Student: The target is a PrcB C-terminal domain-containing protein from Sediminicola. Its sequence is: MRIFLVSLLLVCLSCKSQKKGNQNNEEKVQMEKPILVMEDSYSNIDSSQISIITDQKALQKFFVQVNKTRKPGLPVPEVDFSKEMLILICAGEQQGTYEPNVTILESDDENLTINVERKLPSDSLETAISTPFFLYKMPISEKKVTIRKQ

The starting binder is a nanobody: QVQLQESGGGLVQAGGSLRLSCAASGRTSSIGIMGWFRQAPGKEREFVAAISLNRPITYDADSVKGRFAISRDNAKNTVYLQMNSLKPEDTAVYYCAADLTEIISFDEDEWDYWGQGTQVTVSS

Where does it sit?

Tutor: On two target strands and their adjoining loops, roughly Asp46 to Thr54 and Lys143 to Gln150. The binder's CDR3 loop lies along the first stretch, while CDR2 and the following framework pair with the second. Numbering is sequential along each chain, not an antibody scheme. All structures and outcomes here are computed predictions, with no binding measurements behind them.

Student: What happens in the first trial, Y59F+E110L?

Tutor: The calculation strongly disfavors it. In CDR2, Tyr59 rests against target Ile147, and Phe59 also reaches Ile52 and Val145. In CDR3, Leu110 gives up the glutamate's contact with target Ser47. The binder shifts, gaining salt bridges but losing the backbone hydrogen bond from its Pro56 to target Val145. Neither mutation can be blamed separately.

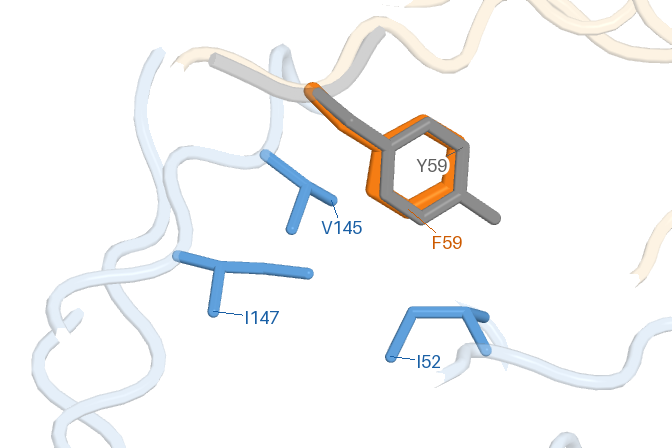
Y59F near target Ile52, Val145 and Ile147, with the old binder laid onto the new pose, the old side chain gray, the new one orange and target residues blue. Throughout, dashed lines are the polar contacts of just the one model drawn; only those that persist from model to model count as bonds in the text.

Student: And P56L+F106R?

Tutor: That is strongly disfavored too. Binder Pro56 lies against target Lys144, and Phe106 in CDR3 nestles among target Ser48, Gln49, Ile50 and Lys149. With both replaced, the binder cannot be placed reliably, so there are no new contacts to interpret.

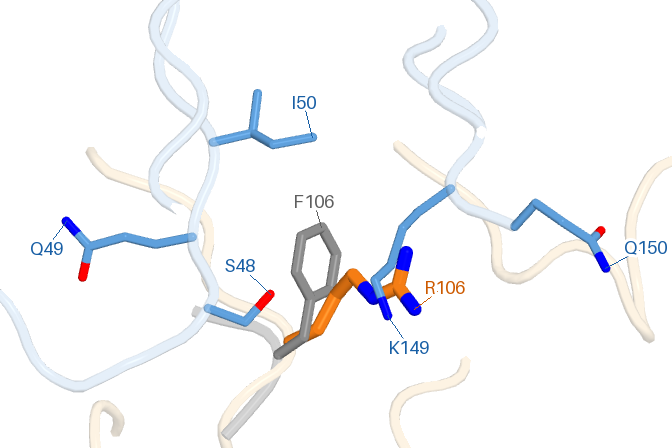
F106R laid onto the earlier pose, with target Ser48, Gln49, Ile50, Lys149 and Gln150.

Student: What about F106E alone?

Tutor: It is disfavored. Glu106 keeps the backbone bond to target Ser48 and forms a salt bridge with Lys149, but the ring's packing disappears. The pose moves, and binder Asp60 lets go of target Arg148 and Lys149. A charge pair seems a poor substitute for a broad aromatic surface here.

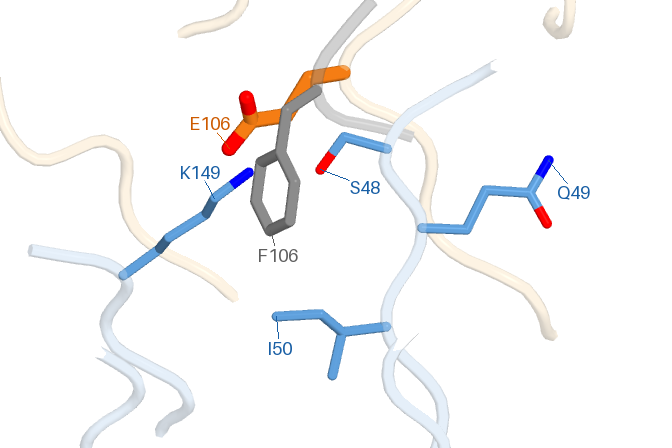
F106E beside target Ser48, Gln49, Ile50 and Lys149.

Student: How does T58H+I104F fare?

Tutor: It is heavily disfavored. Thr58 in CDR2 pairs its backbone with target Val145 and Ile147 and hydrogen-bonds to Thr146. His58 keeps only the Val145 bond and leans on target Lys144. In CDR3, Phe104 bonds to target Ile52, where Ile104 bonds to Ile50. This suggests the strand pairing slips, though either mutation could be responsible.

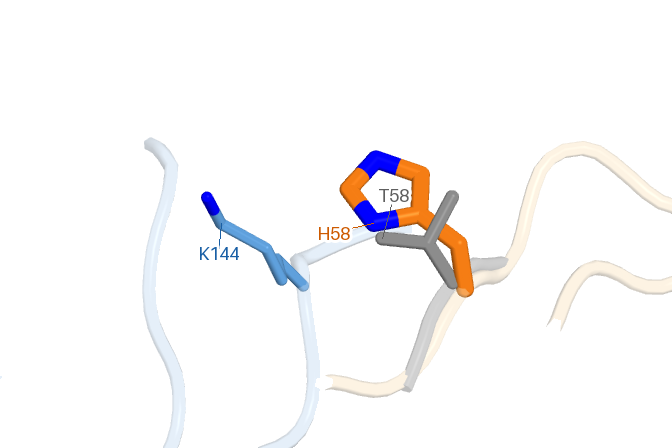
T58H near target Lys144, with the old binder laid onto the new pose.

Student: What does P56I do?

Tutor: The calculation disfavors it by a wide margin. Ile56 merely grazes target Val145, losing proline's backbone bond there and its packing against Lys144. Binder Asp60 and Lys65 also stop packing against target Arg148. The branched side chain may fit poorly where the paired strand begins.

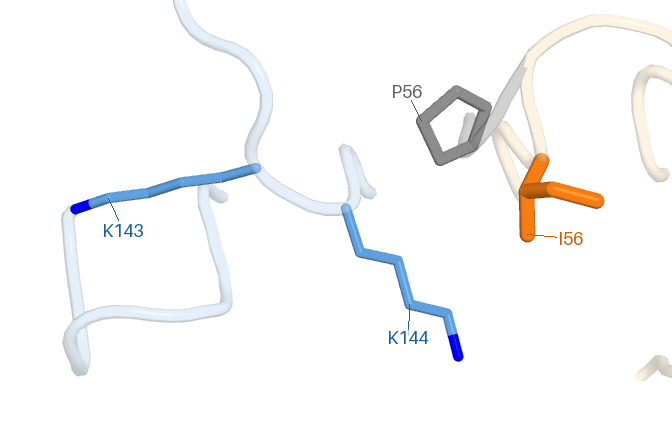
P56I beside target Lys143 and Lys144.

Student: And F106Y?

Tutor: It is strongly favored and replaces the starting design as the current lead. Tyr106 keeps phenylalanine's backbone bond to target Ser48 and its packing against Ser48, Gln49, Ile50 and Lys149. A hydroxyl may suit these partly polar surroundings, but the contacts don't explain so large a gain. Binder Ile104 even loses its backbone bond to target Ile50.

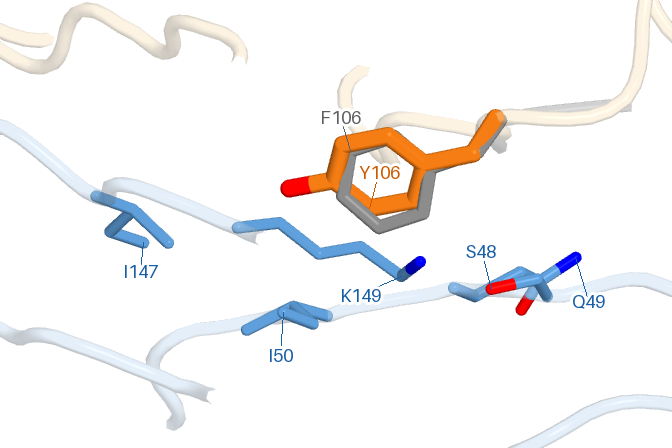
F106Y among target Ser48, Gln49, Ile50, Ile147 and Lys149.

Student: With Tyr106 carried forward, what about Y59V?

Tutor: That mutation is strongly disfavored. Val59 still touches target Ile147 and adds Val145, but the binder moves. Its Ile57 loses both of those residues, and its Arg55 loses a hydrogen bond to the backbone of target Ile52. The cost may lie in disturbing these neighbors.

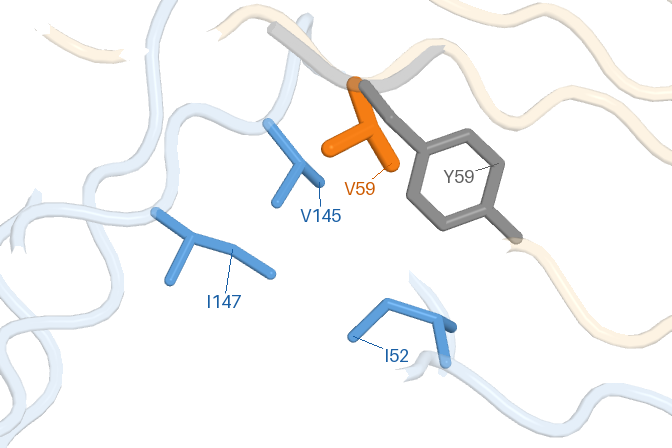
Y59V near target Ile52, Val145 and Ile147, with the old binder laid onto the new pose.

Student: What comes of R55T+P56F?

Tutor: The calculation strongly disfavors the pair. In the current lead, these CDR2 residues link to both target strands, Arg55 at Ile52 and Pro56 at Lys144 and Val145. The variant has no dependable placement, so the reason stays uncertain.

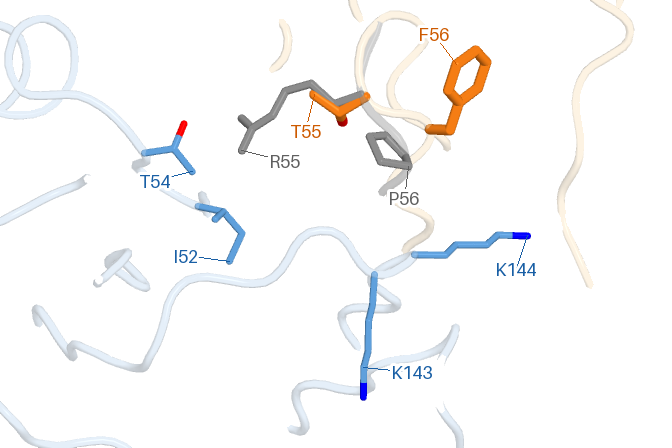
R55T+P56F laid onto the earlier pose, with target Ile52, Thr54, Lys143 and Lys144.

Student: And I57L+I103F?

Tutor: It is disfavored. Leu57 in CDR2 retains target Ile52 and Val145 but loses Ile147. In CDR3, position 103 leaves target Gln49 for Ala58, Lys61 and Phe62. The pose shifts, and binder Thr58 loses its bonds to target Val145 and Thr146. The new packing apparently fails to repay the disrupted strand pairing.

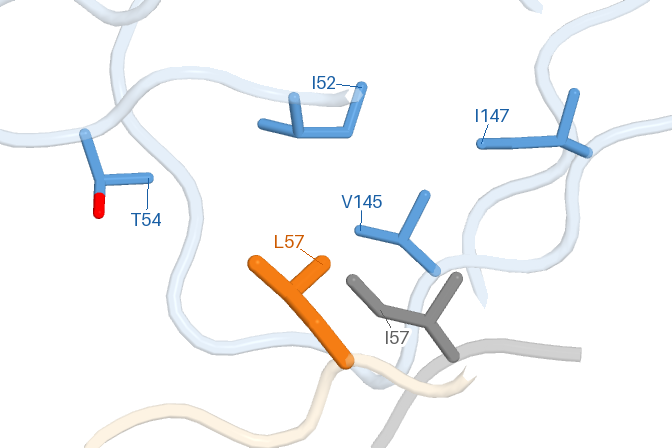
I57L beside target Ile52, Thr54, Val145 and Ile147.

Student: How about P56Y?

Tutor: It is disfavored by a large margin. Tyr56 still lies against target Lys144 but lacks proline's backbone bond to Val145. Farther along, binder Asp60 and Asp62 lose their backbone bonds to target Lys149, so the disturbance seems to travel down the strand.

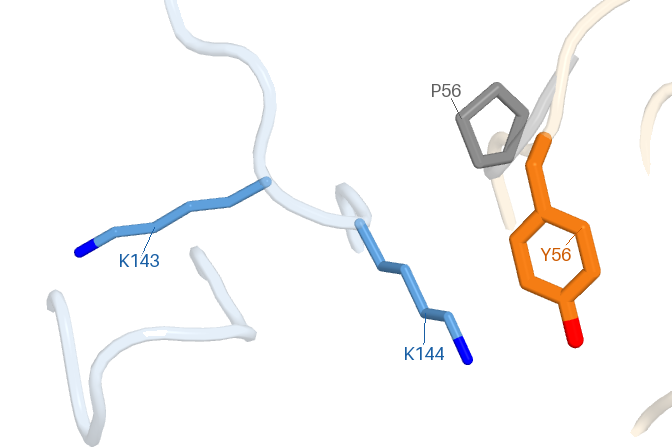
P56Y beside target Lys143 and Lys144.

Student: What does I104L+S105Y give?

Tutor: The calculation rates it about level with the current lead, which stays. Leu104 trades packing against target Ile50 for hydrogen bonds from its backbone to Gln49 and Ser51. Tyr105 trades serine's bond to the backbone of target Ser48 for packing against Ile45 and Lys61. In the shifted pose, binder Arg55 gains a salt bridge to target Glu142 but loses Ile52. Gains and losses may cancel.

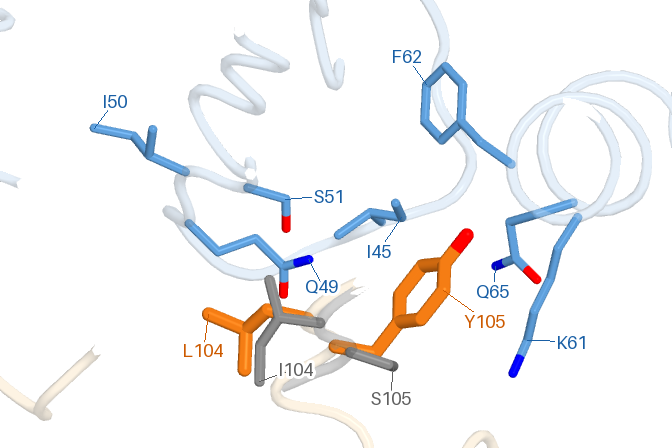
I104L+S105Y near target Ile45, Gln49, Ile50, Ser51 and Lys61, with the old binder laid onto the new pose.

Student: And I103V+S105D?

Tutor: This pair is favored and becomes the current lead. Val103 touches target Gln49 just as isoleucine does. Asp105 replaces serine's bond to target Ser48 with hydrogen bonds to Ser47 and Gln49, and also rests against Gln49, while binder Asp107 loses a bond to the backbone of target Ser48. A carboxylate plausibly suits these hydroxyl and amide groups, but the trial doesn't separate the two mutations.

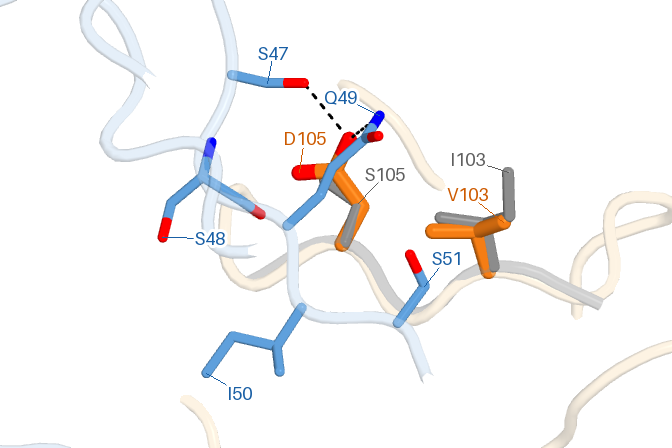
I103V+S105D beside target Ser47, Ser48, Gln49, Ile50 and Ser51.

Student: Building on Val103, Asp105 and Tyr106, what does P56R do?

Tutor: It is neither favored nor disfavored, and is not kept. Arg56 preserves both the packing against target Lys144 and the backbone bond to Val145, adding a hydrogen bond to the backbone of Glu142. Since isoleucine and tyrosine lose the Val145 bond, that pairing may matter more than proline itself.

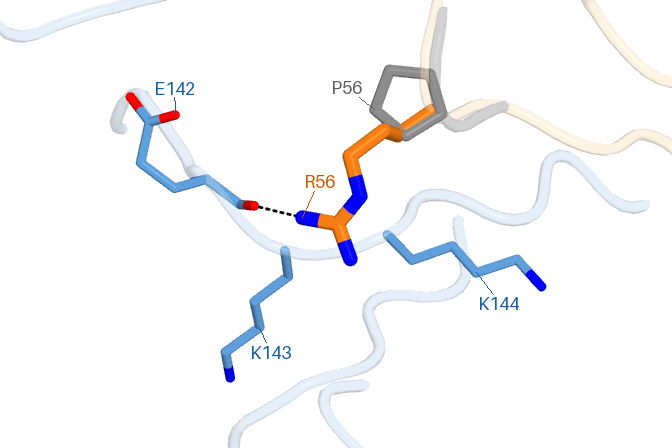
P56R beside target Glu142, Lys143 and Lys144.

Student: What about Y59W+I104S?

Tutor: It comes out about even, leaving the current lead in place. Trp59 keeps tyrosine's contact with target Ile147 and adds a hydrogen bond to the backbone of Ile50. Ser104 only brushes target Ile50, where isoleucine packs against it. Either both changes are tolerated or one offsets the other.

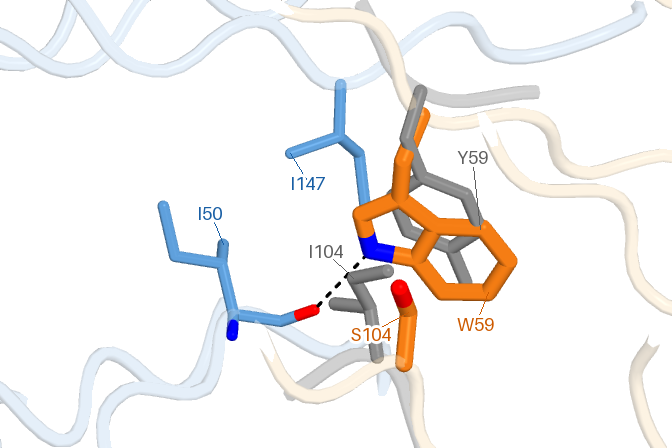
Y59W+I104S beside target Ile50 and Ile147.

Student: And P56F+D105V?

Tutor: The calculation heavily disfavors it. Phe56 touches target Lys144 without the Val145 backbone bond, and Val105 cannot make aspartate's side-chain bonds to target Ser47 and Gln49. The binder adopts a different pose, perhaps because both loops lose hydrogen bonds at once.

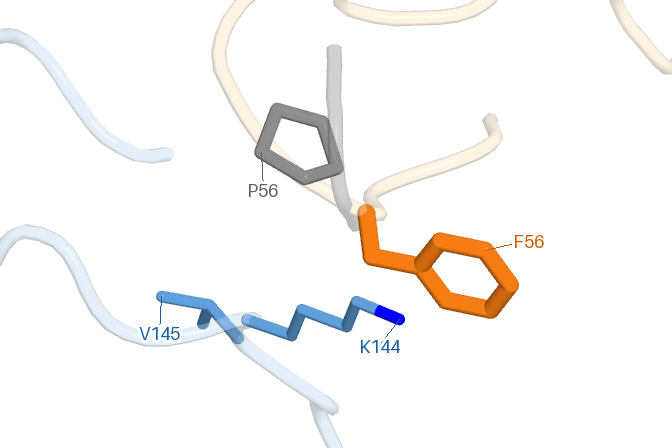
P56F beside target Lys144 and Val145.

Student: How does Y106N fare?

Tutor: It is strongly disfavored. Tyr106 spans both target segments, from Ser48, Gln49 and Ile50 across to Lys149, and with asparagine no trustworthy pose emerges. A small polar side chain apparently cannot stand in for the ring.

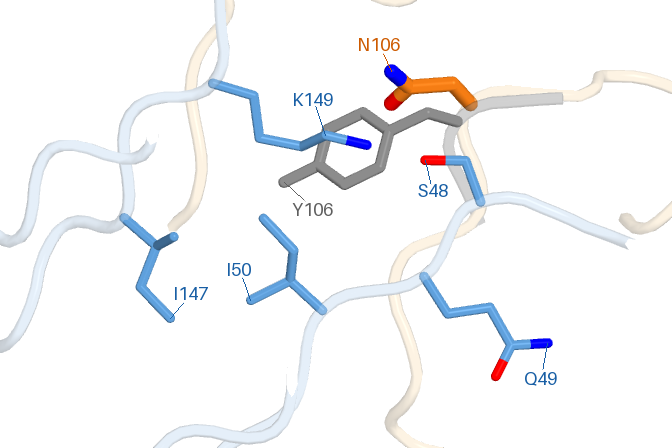
Y106N with target Ser48, Gln49, Ile50, Ile147 and Lys149.

Student: What about Y106A+D107N?

Tutor: Again the calculation strongly disfavors the change. Alanine removes the ring, and asparagine neutralizes binder Asp107, which lies against target Ser47. The placement is too uncertain to read. Losing the ring could be enough, judging from Y106N, so the effect of Asn107 is unknown.

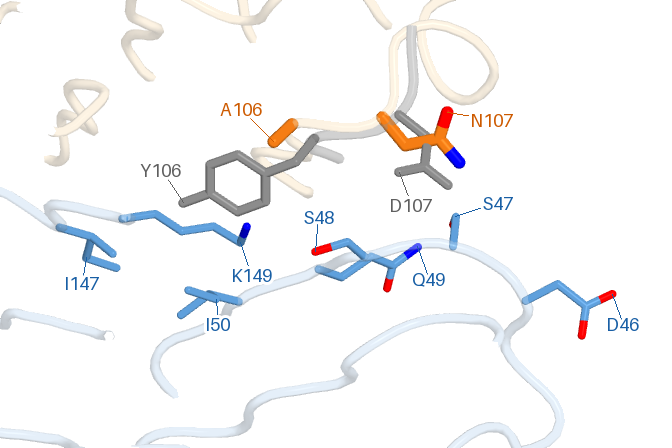
Y106A+D107N laid onto the earlier pose, with target Asp46 through Ile50, Ile147 and Lys149.

Student: And Y59A?

Tutor: The calculation shows no real preference, so the current lead stays. Like tyrosine, Ala59 touches target Ile147. Binder Ile104 gains contact with that residue and a backbone bond to target Ile50, possibly offsetting packing lost by binder Ile57 and Asp60. This ring looks dispensable, so smaller size alone is unlikely to explain valine's result on the earlier lead.

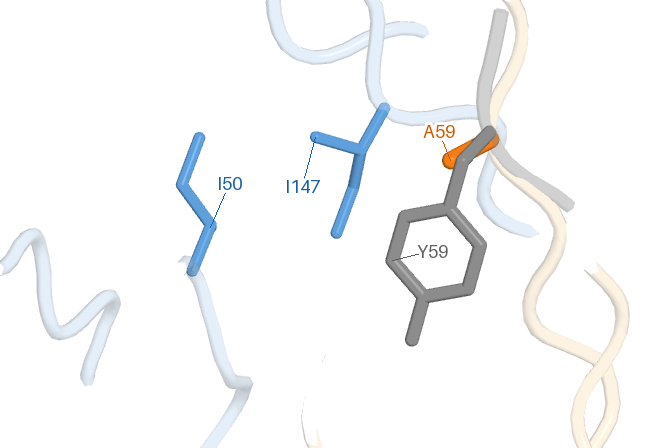
Y59A beside target Ile50 and Ile147.

Student: Which design comes out best overall?

Tutor: The one carrying I103V+S105D+F106Y, which is strongly favored over the start and has a confidently predicted interface. Its sequence is: QVQLQESGGGLVQAGGSLRLSCAASGRTSSIGIMGWFRQAPGKEREFVAAISLNRPITYDADSVKGRFAISRDNAKNTVYLQMNSLKPEDTAVYYCAADLTEVIDYDEDEWDYWGQGTQVTVSS

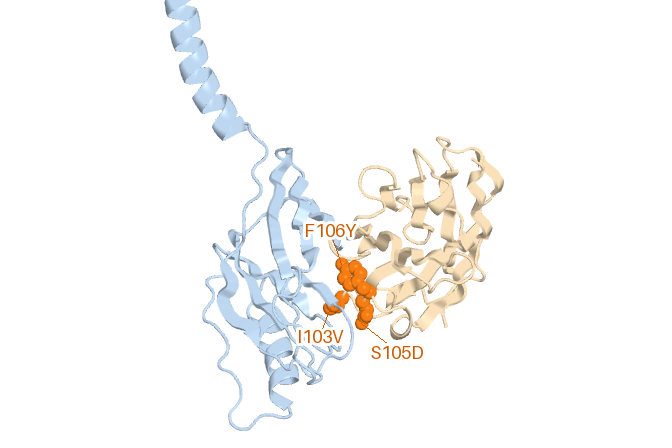
The whole final complex, with the target pale blue, the binder pale orange and the side chains that differ from the start as orange spheres.

Student: So what does this target want from a binder?

Tutor: The predictions favor backbone pairing from binder positions 56, 58, 60 and 62 to target Val145, Ile147 and Lys149. Around it, binder Ile57 covers hydrophobic target residues, Thr58 bonds to target Thr146, and Asp60 forms a salt bridge with target Arg148. Proline or arginine at binder position 56 preserves the pairing. Position 59 accepts tyrosine or alanine, and tryptophan at least alongside Ser104.

In CDR3, they favor an aromatic ring at 106, tyrosine above phenylalanine, and Asp105 together with Val103 against the target's polar Ser47 and Gln49. They argue against charged or small residues at 106, isoleucine or aromatic residues at 56, valine at 59, and added contacts that come at the expense of the backbone pairing.